Designing a minibinder against FlgN

The target is the FlgN protein from Alphaproteobacteria, or possibly one domain of it. Its binding site is a long, mostly helical surface rich in leucine, with polar residues scattered among the hydrophobic ones.

Target sequence: MDGLTPLERELLGYVEQLTEASKASARELAASGQDRRTELDGLRGSMIALLRSQLSLVEALNGWMQDGPDTTQAPSKLKDSLSLALEAQKRLGTR

The starting design is a 69-residue minibinder with two helices: MSMVEEIKELIKKQIKQARELMKEMAKGKPGEVNALIKEIIESQIETSKKLKKILEEFIEEEEEEEEEE

Folding the sequences together gives this model.
């Protein structure tokens, strides 16, 4: 448990910063309303889904570290993480 | 290096890691899950760094006013 504390803290910090930066970027891109919006929307949507996948994965790790093998939240958050990553793949691949 | 290709590789890695973690949790062997968690945390940090740089390049390329005097 303690062996994950420094890495976990660093990961949570990066994910939080990235989530806030992505929200700000999404607002600015949506406000742009330009011709390149369709191209950027596909790429932006993929990155947002990937960021949400990372957040769900971190939440699953937190559940596992708090409750251990008895957790029911970690498997649920992992399923969410996989679904979001697959969504990111679809958004990037279909363009 | 293409941003699209880099994001695609990051997505593939994310999918693989989520699937591996799910399989290890289903086995019910906590020691193997804990070992995988460390690998995944390091990978998530790397992915976050790359995504942050890509997002900054998106914004700076189009919205930042060029180079300063």
């Amino acid at each position: 448990m303690d062996g994950l504390t420094p890495l976990e803290r660093e990961l949570l910090g990066y994910v939080e910063q990235l989530t806030e930066a992505s929200k700000a970027s999404a607002r600015e891109l949506a406000a742009s309303g330009q011709d390149r919006r369709t191209e950027l929307d596909g790429l932006r949507g993929s990155m947002i889904a990937l960021l949400r996948s990372q957040l769900s994965l971190v939440e699953a790790l937190n559940g596992w570290m708090q409750d251990g093998p008895d957790t029911t939240q970690a498997p649920s958050k992992l399923k969410d993480s996989l679904s979001l990553a697959l969504e990111a793949q679809k958004r990037l691949g279909t363009r | 290096m293409s941003m699209v290709e880099e994001i695609k590789e990051l997505i593939k890695k994310q999918i693989k890691q989520a699937r591996e973690l799910m399989k290890e949790m289903a086995k019910g062997k906590p020691g193997e899950v804990n070992a995988l968690i460390k690998e995944i945390i390091e990978s998530q940090i790397e992915t976050s760094k790359k995504l942050k740089k890509i997002l900054e390049e998106f914004i700076e390329e189009e919205e930042e006013e060029e180079e300063e005097e």

All structures and effects on binding here are computational judgments about a predicted interface, and none is measured. Each candidate is made from the parent sequence, meaning the best design so far, and all mutations are in the binder.

What happens with Q14E and I37A? Predicted binding is far weaker. In the parent, Q14 on helix 1 hydrogen-bonds to target S53, while I37 on helix 2 rests against target L61 and W64. The candidate cannot be placed reliably on FlgN. Burying a charge and removing hydrophobic bulk could both contribute.

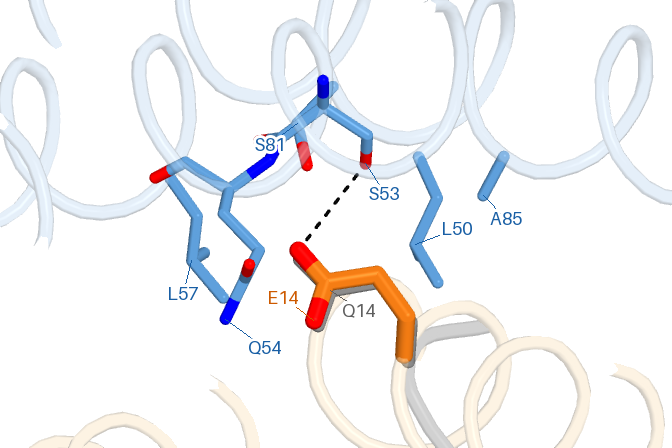
Q14E near target L50, S53 and A85, with the old side chain gray, the new one orange and target residues blue. The close-ups each come from a single predicted structure, whose polar contacts are dashed; the text follows the consensus of the predictions, so the two can differ.

How do L10Y and Q44V fare? Computed binding drops sharply. Binder L10 only grazes target L50, whereas Q44 hydrogen-bonds to target Q54, which a valine side chain cannot do. No dependable complex emerges to show which mutation matters more.

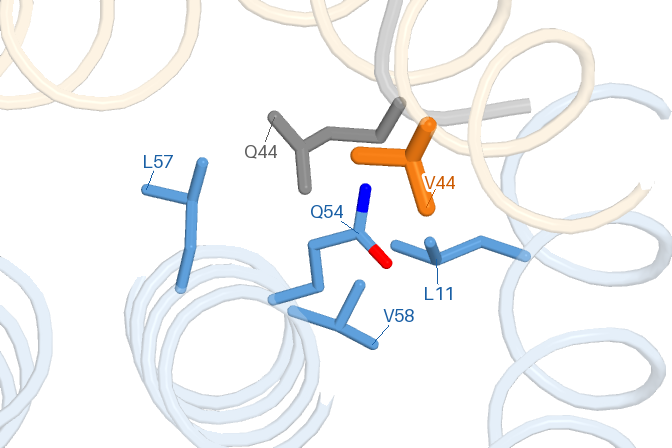
Q44V beside target L11, Q54 and L57.

What do I11V, A18V and I37V do together? They are predicted to be advantageous, and all three enter the parent sequence. V11 keeps isoleucine's contacts with target L50, A88 and Q89, while V37 holds target L61 but loses W64. Where A18 meets only target L82, valine also reaches L78 and S81. Filling that space plausibly helps, though no candidate isolates it.

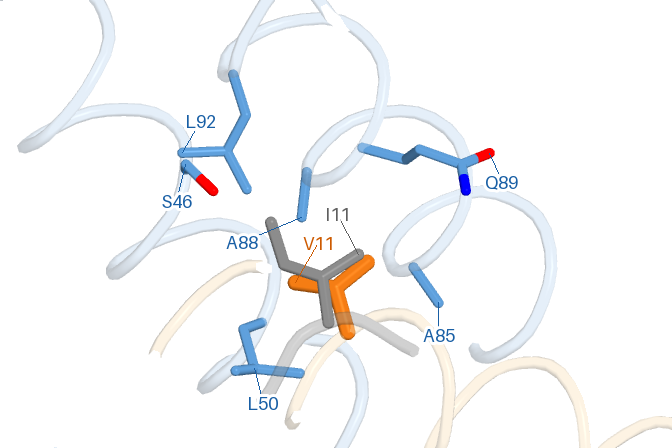
I11V among target L50, A88 and Q89.

What follows from V33L, K52A and F58E? The candidate is predicted to bind much more weakly. L33 still meets target W64, and binder position 52 stays marginal. Late in helix 2, F58E trades packing against target L40, L43 and M47 for a salt bridge to R44, probably poor compensation for uncovering a hydrophobic patch.

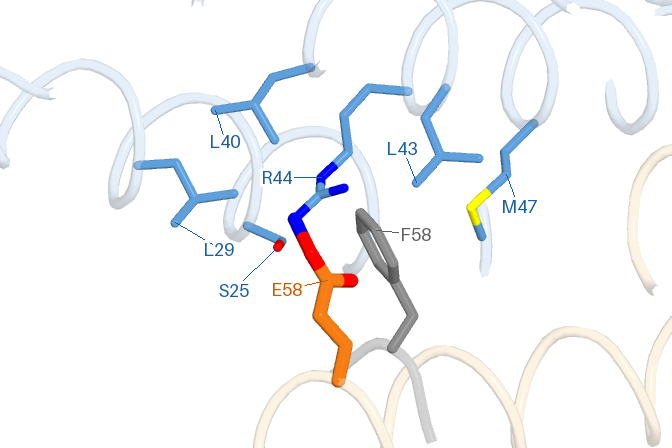
F58E with target L40, L43, R44 and M47.

How does helix 1 respond to I15W, V18F and M25L? Predicted binding is much weaker, with no reliable bound arrangement. In the parent, I15 and V18 lie along the target helix running from L78 to Q89, and M25 touches target W64, A74 and L78. The two aromatic rings may be too bulky for this seam.

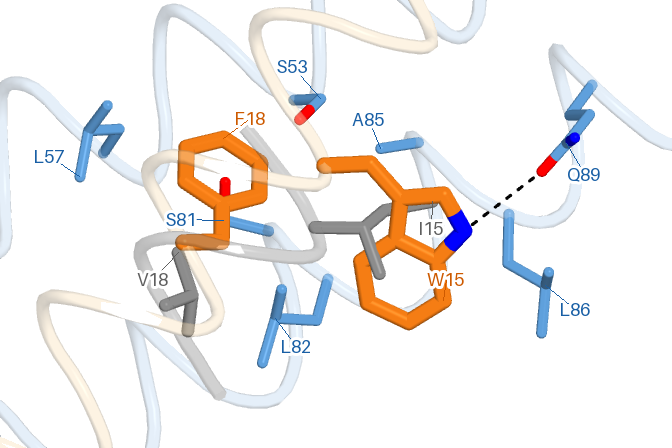
V18F and I15W near target S81, L82, A85 and L86.

What about V18I, V37M and E65Y? They are predicted to be tolerated, with no real gain, so the parent stays. I18 loses target L78, while the longer M37 adds target W64 and M65. Y65 lies against target R36 in place of glutamate's salt bridge. These gains and losses may cancel.

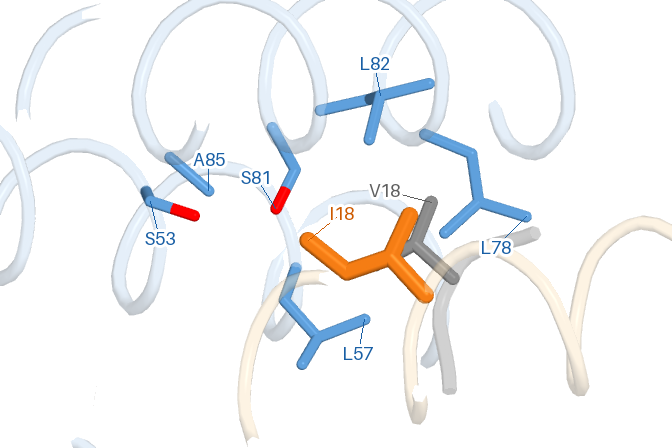
V18I beside target L78, S81 and L82.

Where do L10F, I40L and Q44V lead? Computed binding goes down. Binder position 10 remains peripheral, and position 40 shifts from target L57 to L61. V44 touches target Q54 without glutamine's hydrogen bond, a possible cost. A complex is still modelled, so Q44V does not always prevent one.

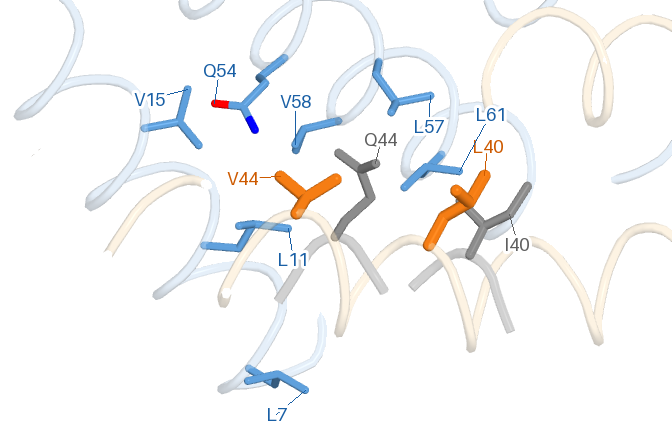
Q44V and I40L near target Q54, L57 and L61.

What is the effect of K12S, Q14N and E62T? The set is predicted to be damaging. The shorter N14 keeps the hydrogen bond to target S53 but no longer reaches A85. S12 gives up a faint contact with target Q89, and T62 loses target E28. Reduced reach at any of these positions could be responsible.

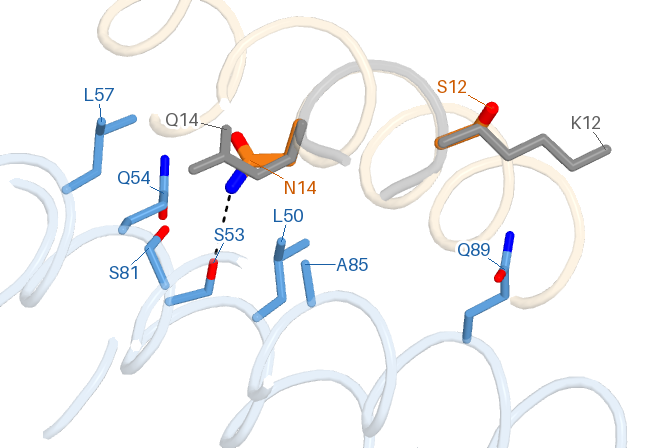
Q14N and K12S with target S53, A85 and Q89.

Do I40Y, F58L and E65Y change anything? Predicted binding stays about level, and they are not kept. Y40 leaves target L57, and Y65 again replaces the salt bridge to target R36 with packing. L58 meets target L43 and R44 but loses L40 and M47. Remaining hydrophobic may let it do part of phenylalanine's job.

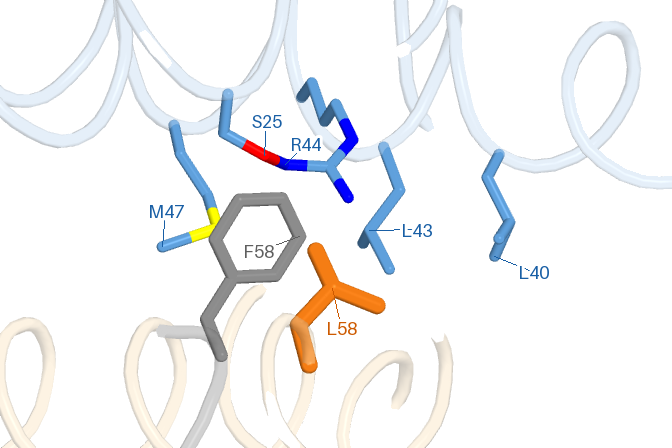
F58L among target L40, L43, R44 and M47.

How does helix 2 respond to V33I, V37L and S48V? Computed binding falls steeply, leaving no trustworthy complex. The parent's V33 and V37 touch target W64 and L61 respectively, and S48 sits against target Y14 while hydrogen-bonding to Q54. All three side chains grow and a hydroxyl disappears, so crowding or lost polarity may be involved.

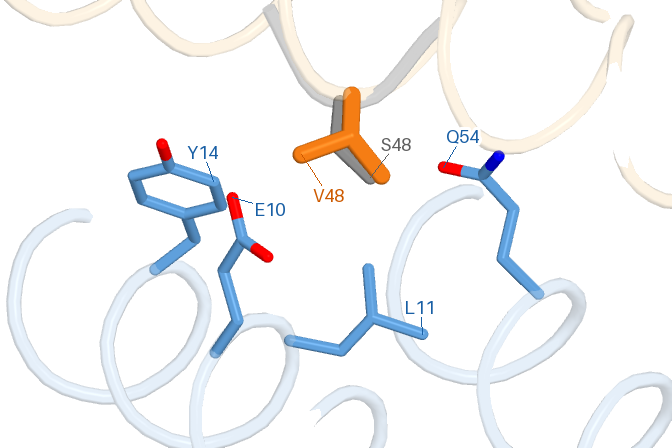
S48V near target L11, Y14 and Q54.

What comes of V11M and N34L? They are predicted to be severely damaging, and the binder's placement becomes uncertain. Methionine may overfill the space V11 occupies among target L50, A88 and Q89. Leucine, meanwhile, cannot reproduce the hydrogen bond from N34 to target W64.

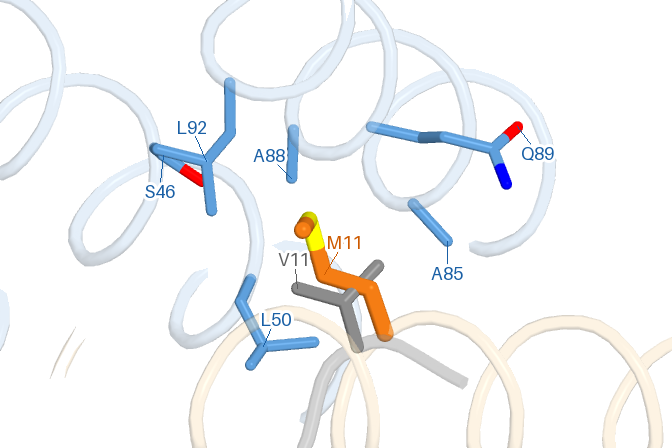
V11M among target L50, A88 and Q89.

How do M22Q and K52Q compare with the parent? Computed binding is essentially unchanged, and the parent stays. Q22 touches target L78 as methionine does, and Q52 remains at the fringe. Binder V33 and N34 lose their contacts with target W64, which suggests that these are not indispensable.

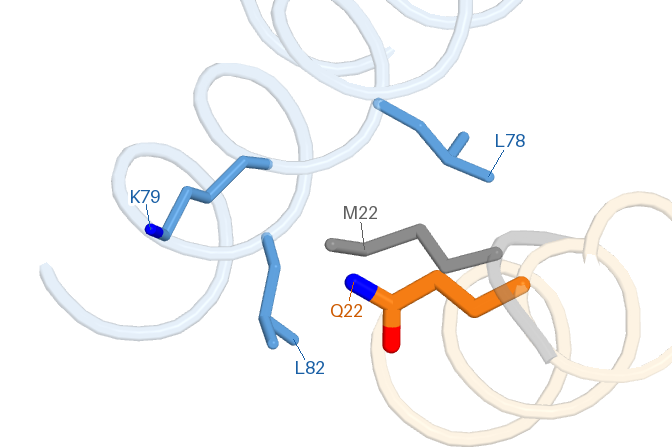
M22Q near target L78, K79 and L82, with the old binder laid onto the new pose.

What happens with I7H and E69N? Predicted binding is stronger, and both are carried forward. On helix 1, H7 retains isoleucine's contacts with target L43, M47 and L92, adds L50 and hydrogen-bonds to S46. A ring with polar nitrogens suits a serine surrounded by hydrophobic residues. Binder position 69 has no lasting contact before or after, making H7 the likelier contributor.

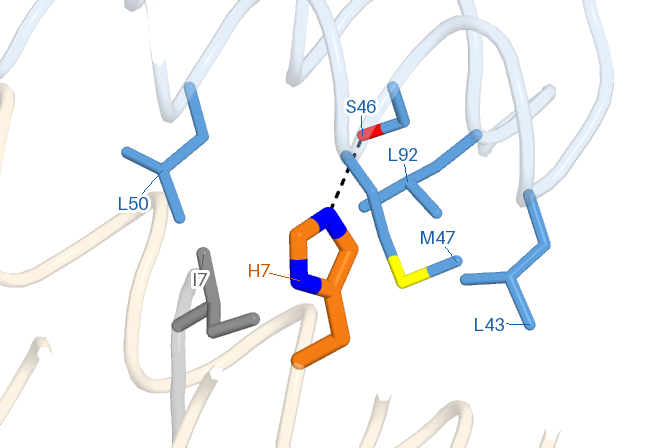
I7H with target L43, S46, M47, L50 and L92.

What do V33T, I40L and T47S bring? This candidate is predicted to bind more weakly. The more polar T33 loses target W64, L40 loses isoleucine's faint contacts, and S47, like threonine, only brushes target Q54. Hydrogen bonds from binder N34 and Q44 also vanish, so the cost may be spread along helix 2.

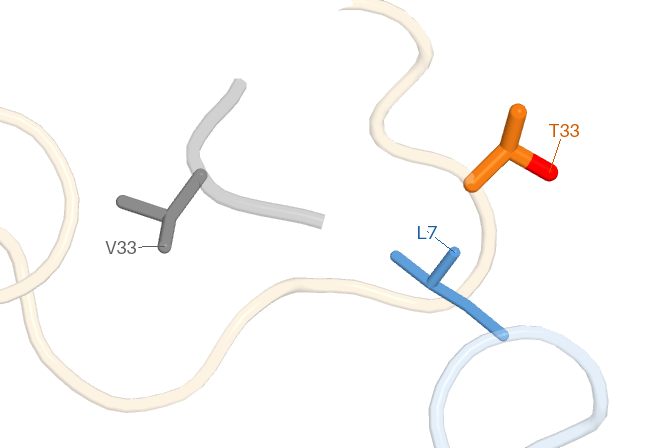
V33T near target L7, with the old binder laid onto the new pose.

And T47S with I54L and L55I? Computed binding goes up, and all three join the parent sequence. Binder positions 47 and 54 remain marginal. L55 only skims target S25, whereas I55 settles against target M47, perhaps because its branching fits better there. The gain comes even though binder Q44 loses its hydrogen bond to target Q54.

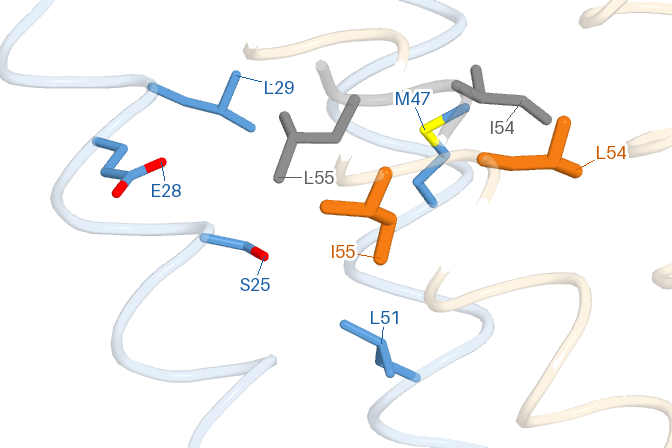
L55I and I54L near target S25, M47 and L51.

How do M22Q, V33T and F58L fare? Predicted binding is weaker. Q22 loses target L82, T33 loses target W64, and L58 loses target L40 and L43. M22Q and F58L each appear in a neutral candidate, while both candidates carrying V33T decline. That casts suspicion on threonine, although the parents and accompanying mutations differ.

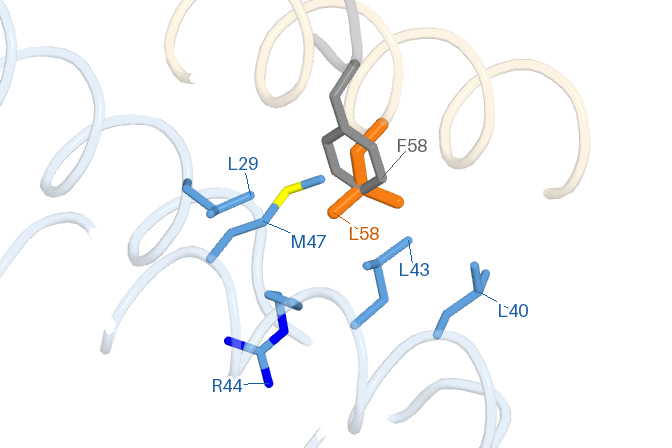
F58L beside target L29, L40, L43, R44 and M47.

The best design carries I7H, I11V, A18V, I37V, T47S, I54L, L55I and E69N, and is predicted to bind far more tightly than the start, with a confidently modelled interface.

Its sequence is: MSMVEEHKELVKKQIKQVRELMKEMAKGKPGEVNALVKEIIESQIESSKKLKKLIEEFIEEEEEEEEEN

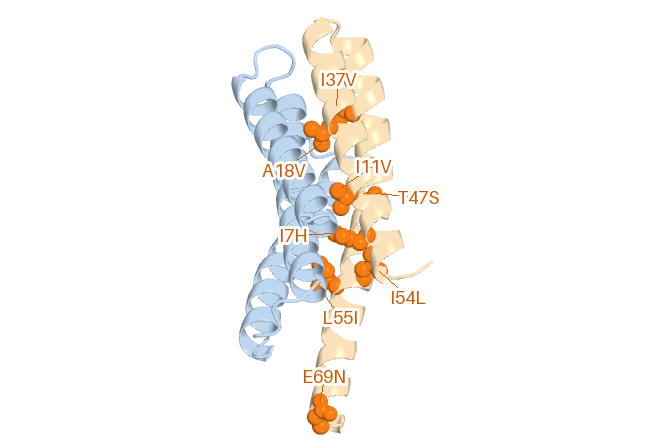
The final complex, with the target pale blue, the binder pale orange and side chains that differ from the start as orange spheres.

What does FlgN want from a binder? The predictions favor closely fitted hydrophobic side chains along both helices, with polar groups where the target offers a partner. On helix 1, that means histidine at 7 and glutamine at 14 for target S46 and S53, and compact branched residues at 11, 15 and 18 along target L78 to Q89. On helix 2, they favor valines at 33 and 37 by target W64 and L61, glutamine at 44, a small serine at 48, and isoleucine at 55 with phenylalanine at 58 over the patch around target M47.

Because the mutations come in groups, what to avoid is also an inference. The predictions disfavor candidates with a long side chain at binder position 11, aromatics at 15 and 18, negative charge at 14 or 58, threonine at 33, alanine at 37, or valine at 44 or 48.